The target is a carboxyltransferase domain-containing protein from Gammaproteobacteria.

Target sequence: MKPRIEVVAIDCLMLRLFDDIAESNMPWMLAASERLRASFAGQLIDLVPSYTTLMVHYDLLALSPAQARELINQALTGLQP

Starting nanobody (VHH) sequence: QVQLQESGGGLVQPGGSLRLSCAASGSTFSLNNFGWYRQAPGKQRELVAAIDSDGTTFYADSVKGRFTISRDNAKNTVYLQMNSLKPEDTAVYYCTARDLITRRRYWGQGTQVTVSS

A model of the two together, with the target as the first chain:
């Protein structure tokens, strides 16, 4: 797992966890989703998982883009499947 | 409590300009982040511009270079200057604020912007 964060809109970050689709990704995707929901809490507008990515739609009036990136990094720290 | 009142909406031709105003009352204005959302019929509400308490601005890609958000702390007013308007900009525009101290979120009633020939 080599996490990368891409800006996809004014208030949306794409978290890419994997390069290739695999069944072994799903436990990681579910664990990351749970951590992200906890980390952003009420400042999360939506979290949309896909096969290798998580789209994080957050409240830009509550969190700066730098703060949103930091919450993602914190959510991934020590992540276990 | 913060109250937000939008004004400046209306009917304008494609390529025209409008300036929306959002007058804020009831809170320390300088301690709020502000934004403009818009919602067209049948579509999801979207953030088009935001300005933080330090004056840093953020824009949706669809409006960059055409819209400018600003704030006047002396007048407790946030502005959205909309230039080079397109029919796709037709929507109800909502002013919103987030108080950095109380963390409460406030919304105006909205103002209609219609871009049509």
């Amino acid at each position: 797992m080599k996490p990368r964060i891409e800006v996809v809109a004014i208030d949306c970050l794409m978290l890419r966890l994997f390069d290739d689709i695999a069944e072994s990704n799903m436990p990681w995707m579910l664990a990351a989703s749970e951590r992200l929901r906890a980390s952003f809490a009420g400042q999360l507008i939506d979290l949309v998982p896909s096969y290798t990515t998580l789209m994080v739609h957050y409240d830009l009036l509550a969190l700066s883009p730098a703060q949103a990136r930091e919450l993602i990094n914190q959510a991934l720290t020590g992540l276990q499947p | 409590q913060v109250q937000l009142q939008e004004s400046g909406g209306g009917l304008v031709q494609p390529g025209g300009s409008l300036r929306l105003s959002c007058a804020a009352s009831g809170s320390t204005f300088s301690l709020n982040n502000f934004g403009w959302y818009r919602q067209a019929p049948g579509k999801q509400r979207e953030l088009v511009a935001a300005i933080d308490s330090d004056g840093t601005t953020f824009y949706a890609d669809s409006v960059k270079g055409r819209f400018t958000i600003s704030r006047d702390n002396a007048k407790n007013t946030v502005y959205l200057q909309m230039n080079s308007l397109k029919p796709e900009d037709t929507a109800v525009y909502y002013c919103t604020a987030r108080d950095l101290i109380t963390r409460r979120r406030y919304w105006g009633q909205g103002t209609q912007v219609t871009v049509s020939s």

All structures and effects on binding described here are computed predictions, not measurements.

## Round 1: position 34

The starting design is our first reference, with residues numbered sequentially along each chain. The substitution is tryptophan in place of Phe34, a residue in the binder's CDR1 loop that only grazes target Leu61.

The modelled interface deteriorates sharply, and no reliable binding arrangement emerges. So faint a contact hardly explains this; the larger ring may disturb the nanobody's own packing.

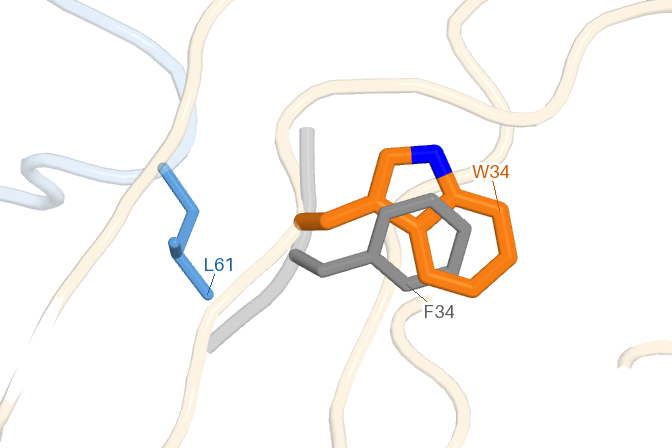
Tryptophan (orange) in place of binder Phe34 (gray), with target Leu61 (blue). Here and below, any dashes link polar atoms that lie close in one sampled model; a bond that most other predictions lack is treated as absent in the text.

## Round 2: position 34

Next comes leucine in place of Phe34, replacing the same marginal neighbour of target Leu61.

Again the modelled interface deteriorates greatly, and the binder cannot be placed with confidence. Leucine is hydrophobic but smaller and branched, which suggests that hydrophobicity alone is not enough here.

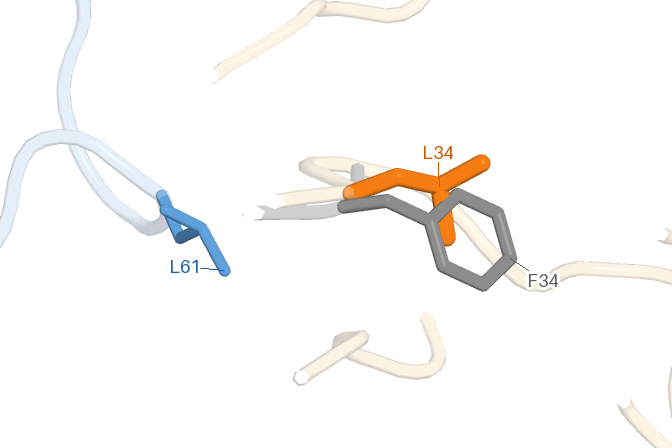
Leucine in place of binder Phe34, overlaid on the reference pose beside target Leu61.

## Round 3: position 33

This round puts phenylalanine in place of Asn33 in CDR1. The asparagine lies against target Leu61 and hydrogen-bonds to its backbone.

The modelled interface deteriorates severely, leaving no trustworthy pose. A phenyl ring cannot supply the amide's hydrogen bond, so the likely cost is a polar anchor.

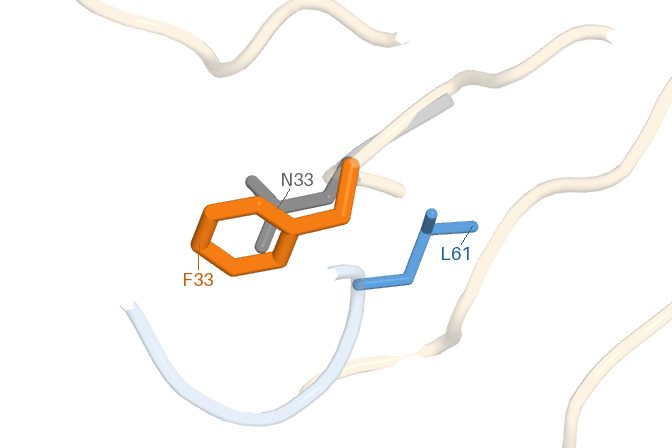
Phenylalanine in place of binder Asn33, superimposed on the reference pose with target Leu61.

## Round 4: position 105

In CDR3, consider tyrosine in place of Arg105, which forms a salt bridge with target Asp59 and rests against target Leu61.

A large deterioration of the modelled interface follows, and the starting design remains the reference. The variant's placement is too uncertain to read contacts from. Tyrosine has no positive charge to pair with the aspartate, and its rigid ring may fit poorly where a flexible chain lay.

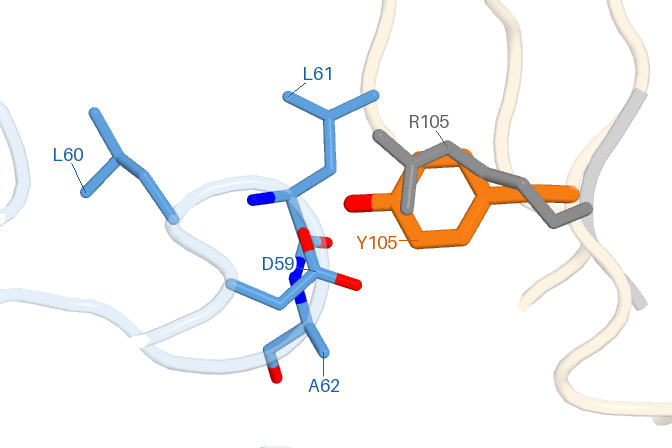
Tyrosine in place of binder Arg105, laid onto the reference pose with target Asp59, Leu60, Leu61 and Ala62.

## Round 5: position 98

Also in CDR3, we have tyrosine in place of Arg98, which leans on target Leu61 and Ala62.

The modelled interface improves, and this variant becomes the reference. Tyr98 touches the same target residues. Both are nonpolar, so an aromatic face probably suits them better than a charged group that made no salt bridge to the target.

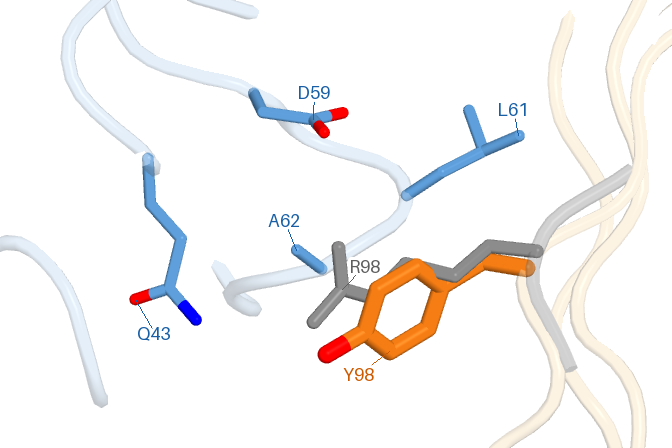
Tyrosine in place of binder Arg98, with target Gln43, Asp59, Leu61 and Ala62.

## Round 6: positions 96 and 103

Two CDR3 substitutions come together: serine in place of Thr96 and serine in place of Arg103. The threonine sits against target Leu61, while the arginine has no persistent target contact.

The pair improves the modelled interface, and both serines join Tyr98 in the reference. Ser96 only brushes Leu61, and Ser103 finds no steady partner. Elsewhere, binder Phe58 regains a contact with target Ile10 that the starting design also has. These shifts do not clearly explain the gain, and neither substitution can be credited alone.

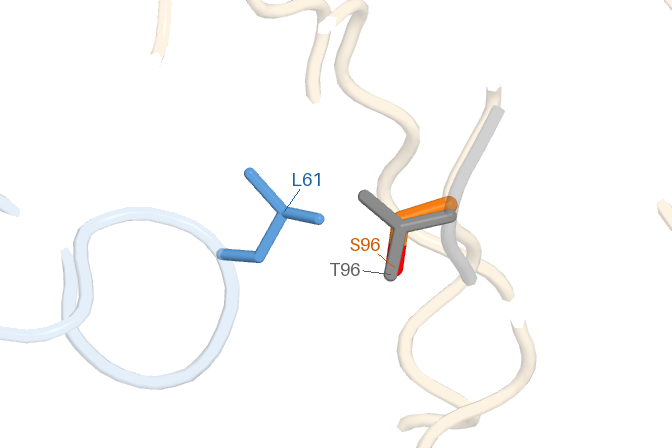
Serine in place of binder Thr96, with target Leu61.

## Round 7: position 33

Now take methionine in place of Asn33, the CDR1 residue that both touches target Leu61 and hydrogen-bonds to its backbone.

The modelled interface deteriorates markedly. Met33 still lies against Leu61, but the hydrogen bond is gone. Together with the phenylalanine result, this suggests that nonpolar contact cannot stand in for the small polar amide.

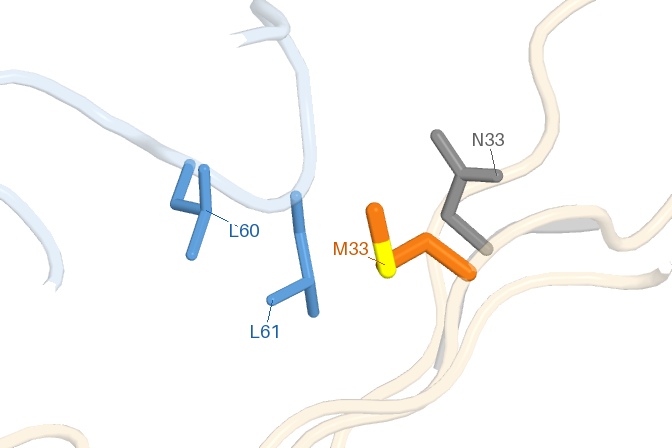
Methionine in place of binder Asn33, near target Leu60 and Leu61.

## Round 8: position 34

The substitution is arginine in place of Phe34, at the fringe of CDR1's contact with target Leu61.

Here the modelled interface deteriorates steeply. Arg34 grazes Leu61 much as phenylalanine does, so target contacts offer no explanation. This position commonly faces a nanobody's core, where a charge would probably be unwelcome.

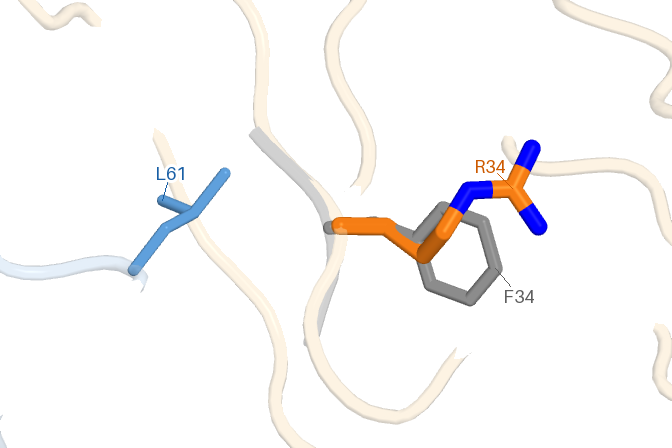
Arginine in place of binder Phe34, beside target Leu61.

## Round 9: position 52

Moving to CDR2, we have histidine in place of Asp52, which makes no lasting contact with the target.

The modelled interface improves, and His52 is carried forward in the reference. It hydrogen-bonds to the backbone of target Leu60 and fits against both that residue and target Ser64. The imidazole ring plausibly helps by combining a hydrogen-bonding nitrogen with a flat packing surface.

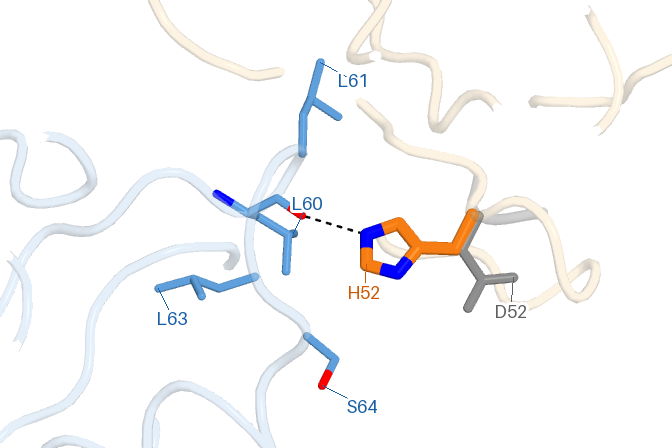
Histidine in place of binder Asp52, with target Leu60, Leu61, Leu63 and Ser64.

## Round 10: position 98

This variant has tryptophan in place of Tyr98, the CDR3 ring covering target Leu61 and Ala62.

The modelled interface is essentially unchanged, so the reference keeps tyrosine. Trp98 meets the same residues. Either aromatic side chain seems to serve this nonpolar patch, with no evident return on extra size.

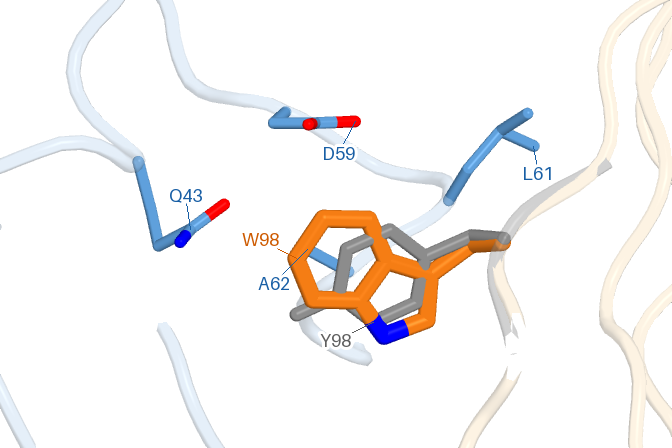
Tryptophan in place of binder Tyr98, with target Gln43, Asp59, Leu61 and Ala62.

## Round 11: positions 34 and 96

This round combines glutamate in place of Phe34 in CDR1 with tryptophan in place of Ser96 in CDR3. Both outgoing residues touch target Leu61 only lightly.

With both present, the modelled interface deteriorates greatly. Glu34 has no steady target contact, and Trp96 presses against Leu61 while binder Arg105 loses its packing there. A buried charge, crowding by the indole ring, or both could be responsible; the pair does not separate them.

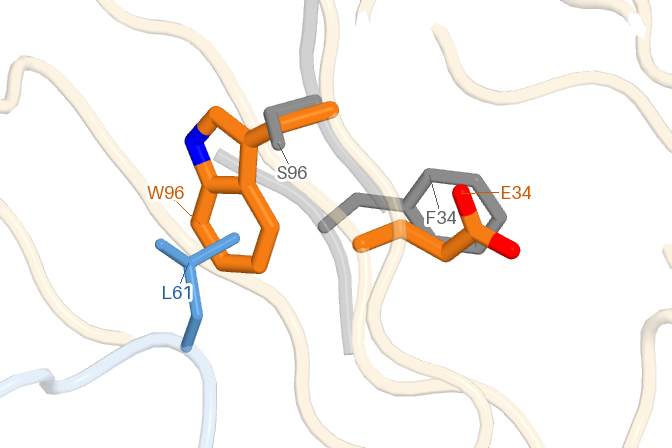
Glutamate in place of binder Phe34 and tryptophan in place of binder Ser96, with target Leu61.

## Round 12: position 52

Consider lysine in place of His52. This CDR2 histidine hydrogen-bonds to the backbone of target Leu60 and nestles against target Leu60 and Ser64.

The modelled interface deteriorates by a wide margin. Lys52 keeps the hydrogen bond but loses the packing, and binder Phe58 parts from target Ile10. The bond alone appears insufficient: the ring's shape probably matters, and the added charge may also carry a cost.

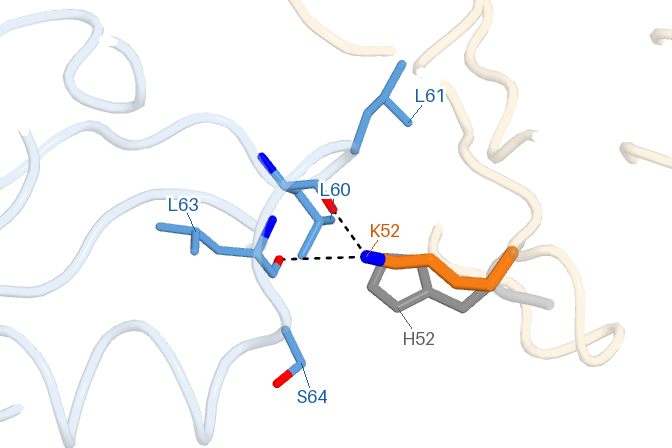
Lysine in place of binder His52, among target Leu60, Leu61, Leu63 and Ser64.

## Round 13: position 34

Back in CDR1, tyrosine in place of Phe34 adds a hydroxyl to the residue that skims target Leu61.

The modelled interface holds about steady, and the reference retains phenylalanine. Tyr34 makes the same slight contact. As the only tolerated replacement here, it suggests that a single six-membered aromatic ring supports the shape of the loop.

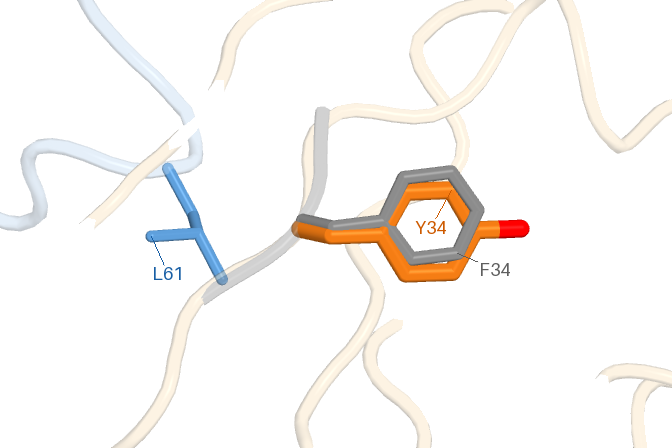
Tyrosine in place of binder Phe34, next to target Leu61.

## Round 14: position 52

Next is asparagine in place of His52, whose contacts are packing with target Leu60 and Ser64 and a hydrogen bond to the Leu60 backbone.

The result is a severe deterioration of the modelled interface. Asn52 has no consistent contact with the target, just like the original aspartate. Although asparagine can form hydrogen bonds, it probably lacks histidine's reach and surface.

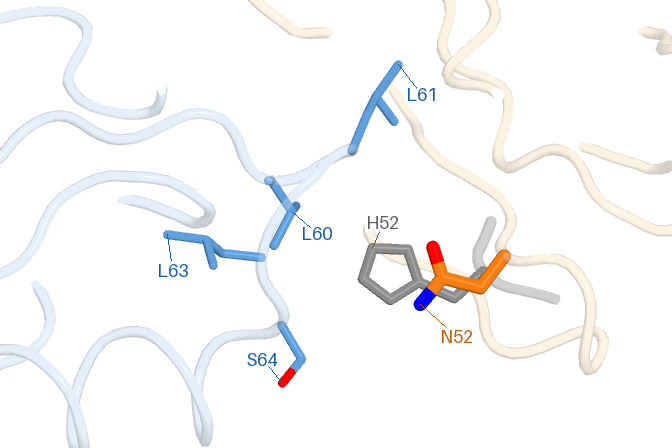
Asparagine in place of binder His52, with target Leu60, Leu61, Leu63 and Ser64.

## Round 15: position 105

Glycine in place of Arg105 removes the CDR3 side chain that pairs with target Asp59 and lies along target Leu61.

The modelled interface deteriorates. Gly105 keeps neither interaction, which is the likely reason. The drop is milder than with tyrosine, perhaps because a gap is easier to accommodate than an ill-fitting ring, though the two rounds have different references.

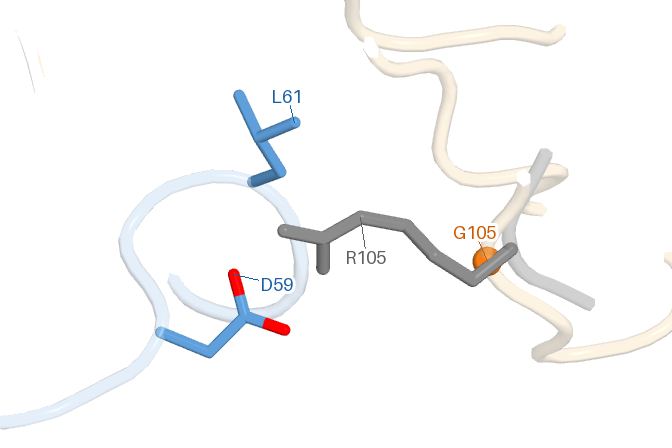
Glycine in place of binder Arg105, with target Asp59 and Leu61.

## Round 16: position 96

Here CDR3 carries phenylalanine in place of Ser96, which scarcely reaches target Leu61.

With this ring, the modelled interface deteriorates. Phe96 settles against Leu61, while binder Arg105 loses its packing there and gains a hydrogen bond to target Gln43. Arg105 loses the same packing in the variant containing Trp96, so a bulky residue here seems to compete with it. New contacts can come at the expense of more useful ones.

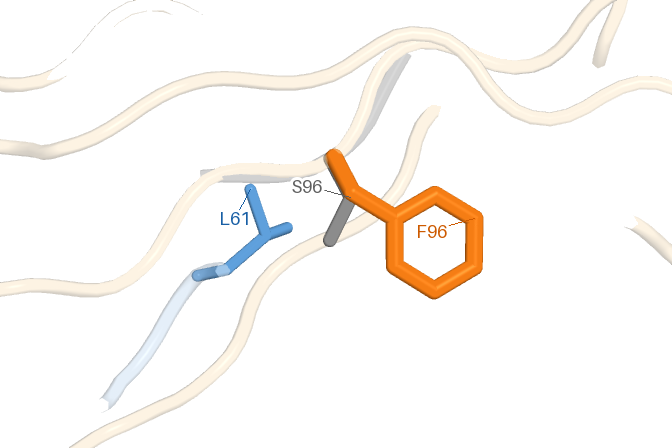
Phenylalanine in place of binder Ser96, beside target Leu61.

## Round 17: position 35

The substitution is tryptophan in place of Gly35, a CDR1 residue in glancing contact with target Leu61.

The modelled interface deteriorates drastically, and no dependable pose is found. Having no side chain, glycine may leave room for Leu61 that tryptophan would fill.

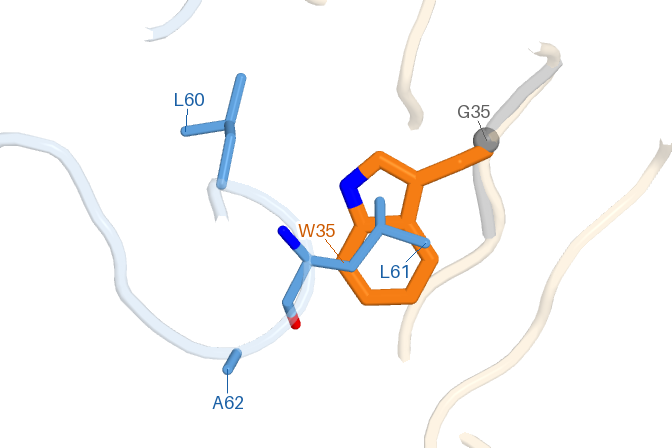
Tryptophan in place of binder Gly35, overlaid on the reference pose with target Leu60, Leu61 and Ala62.

## Round 18: position 58

In CDR2, take tyrosine in place of Phe58, whose ring rests on target Ile10, Leu60 and Pro65.

There is no appreciable change in the modelled interface, and the reference stays as it is. Tyr58 keeps the same partners. The ring presumably does the work on this hydrophobic patch, with the hydroxyl adding little.

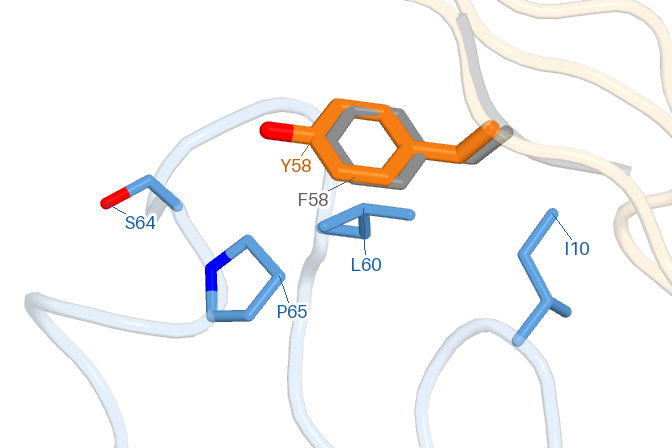
Tyrosine in place of binder Phe58, with target Ile10, Leu60, Ser64 and Pro65.

## The resulting design

The best design overall is the reference established in round 9. It has histidine in place of Asp52, serine in place of Thr96, tyrosine in place of Arg98 and serine in place of Arg103. Its modelled interface improves greatly on that of the starting design and is predicted with confidence.

Final sequence: QVQLQESGGGLVQPGGSLRLSCAASGSTFSLNNFGWYRQAPGKQRELVAAIHSDGTTFYADSVKGRFTISRDNAKNTVYLQMNSLKPEDTAVYYCSAYDLITSRRYWGQGTQVTVSS

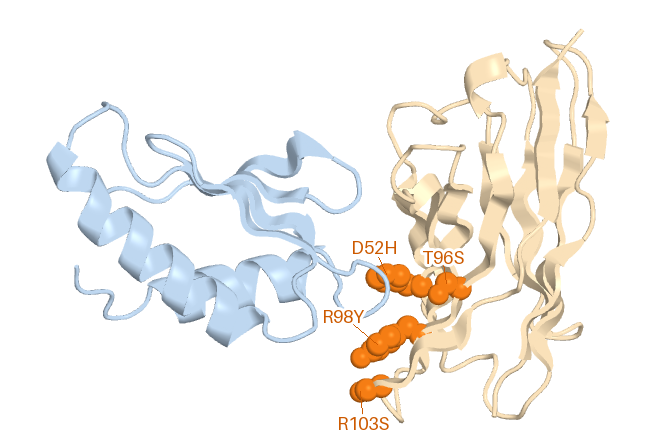
The whole final complex, with the target in pale blue, the binder in pale orange and the side chains that differ from the start as orange spheres.

## What this target wants from a binder

The predictions favor a binder that surrounds the target loop from Asp59 to Ser64, covering its leucines and hydrogen-bonding to its backbone. Around target Leu61, they favor a small amide at binder position 33 for the backbone bond, tyrosine or tryptophan at 98 to cover target Ala62 as well, and arginine at 105 for the salt bridge to target Asp59. The binder's framework Tyr37 also lies against Leu61.

Around target Leu60, they favor histidine at binder position 52, which both packs and hydrogen-bonds, and phenylalanine or tyrosine at 58, which also reaches target Ile10 and Pro65. Framework Leu47 adds contact with target Ile10, Asp11 and Leu60, although neither it nor Tyr37 is varied here.

In supporting positions of the binder, the predictions favor phenylalanine or tyrosine at 34, glycine over tryptophan at 35, and a small residue at 96, where serine's benefit is seen only alongside Ser103. They disfavor hydrophobic replacements for Asn33, charged or differently shaped residues at 34, bulky rings at 35 or 96, lysine or short polar side chains at 52, and the loss of Arg105.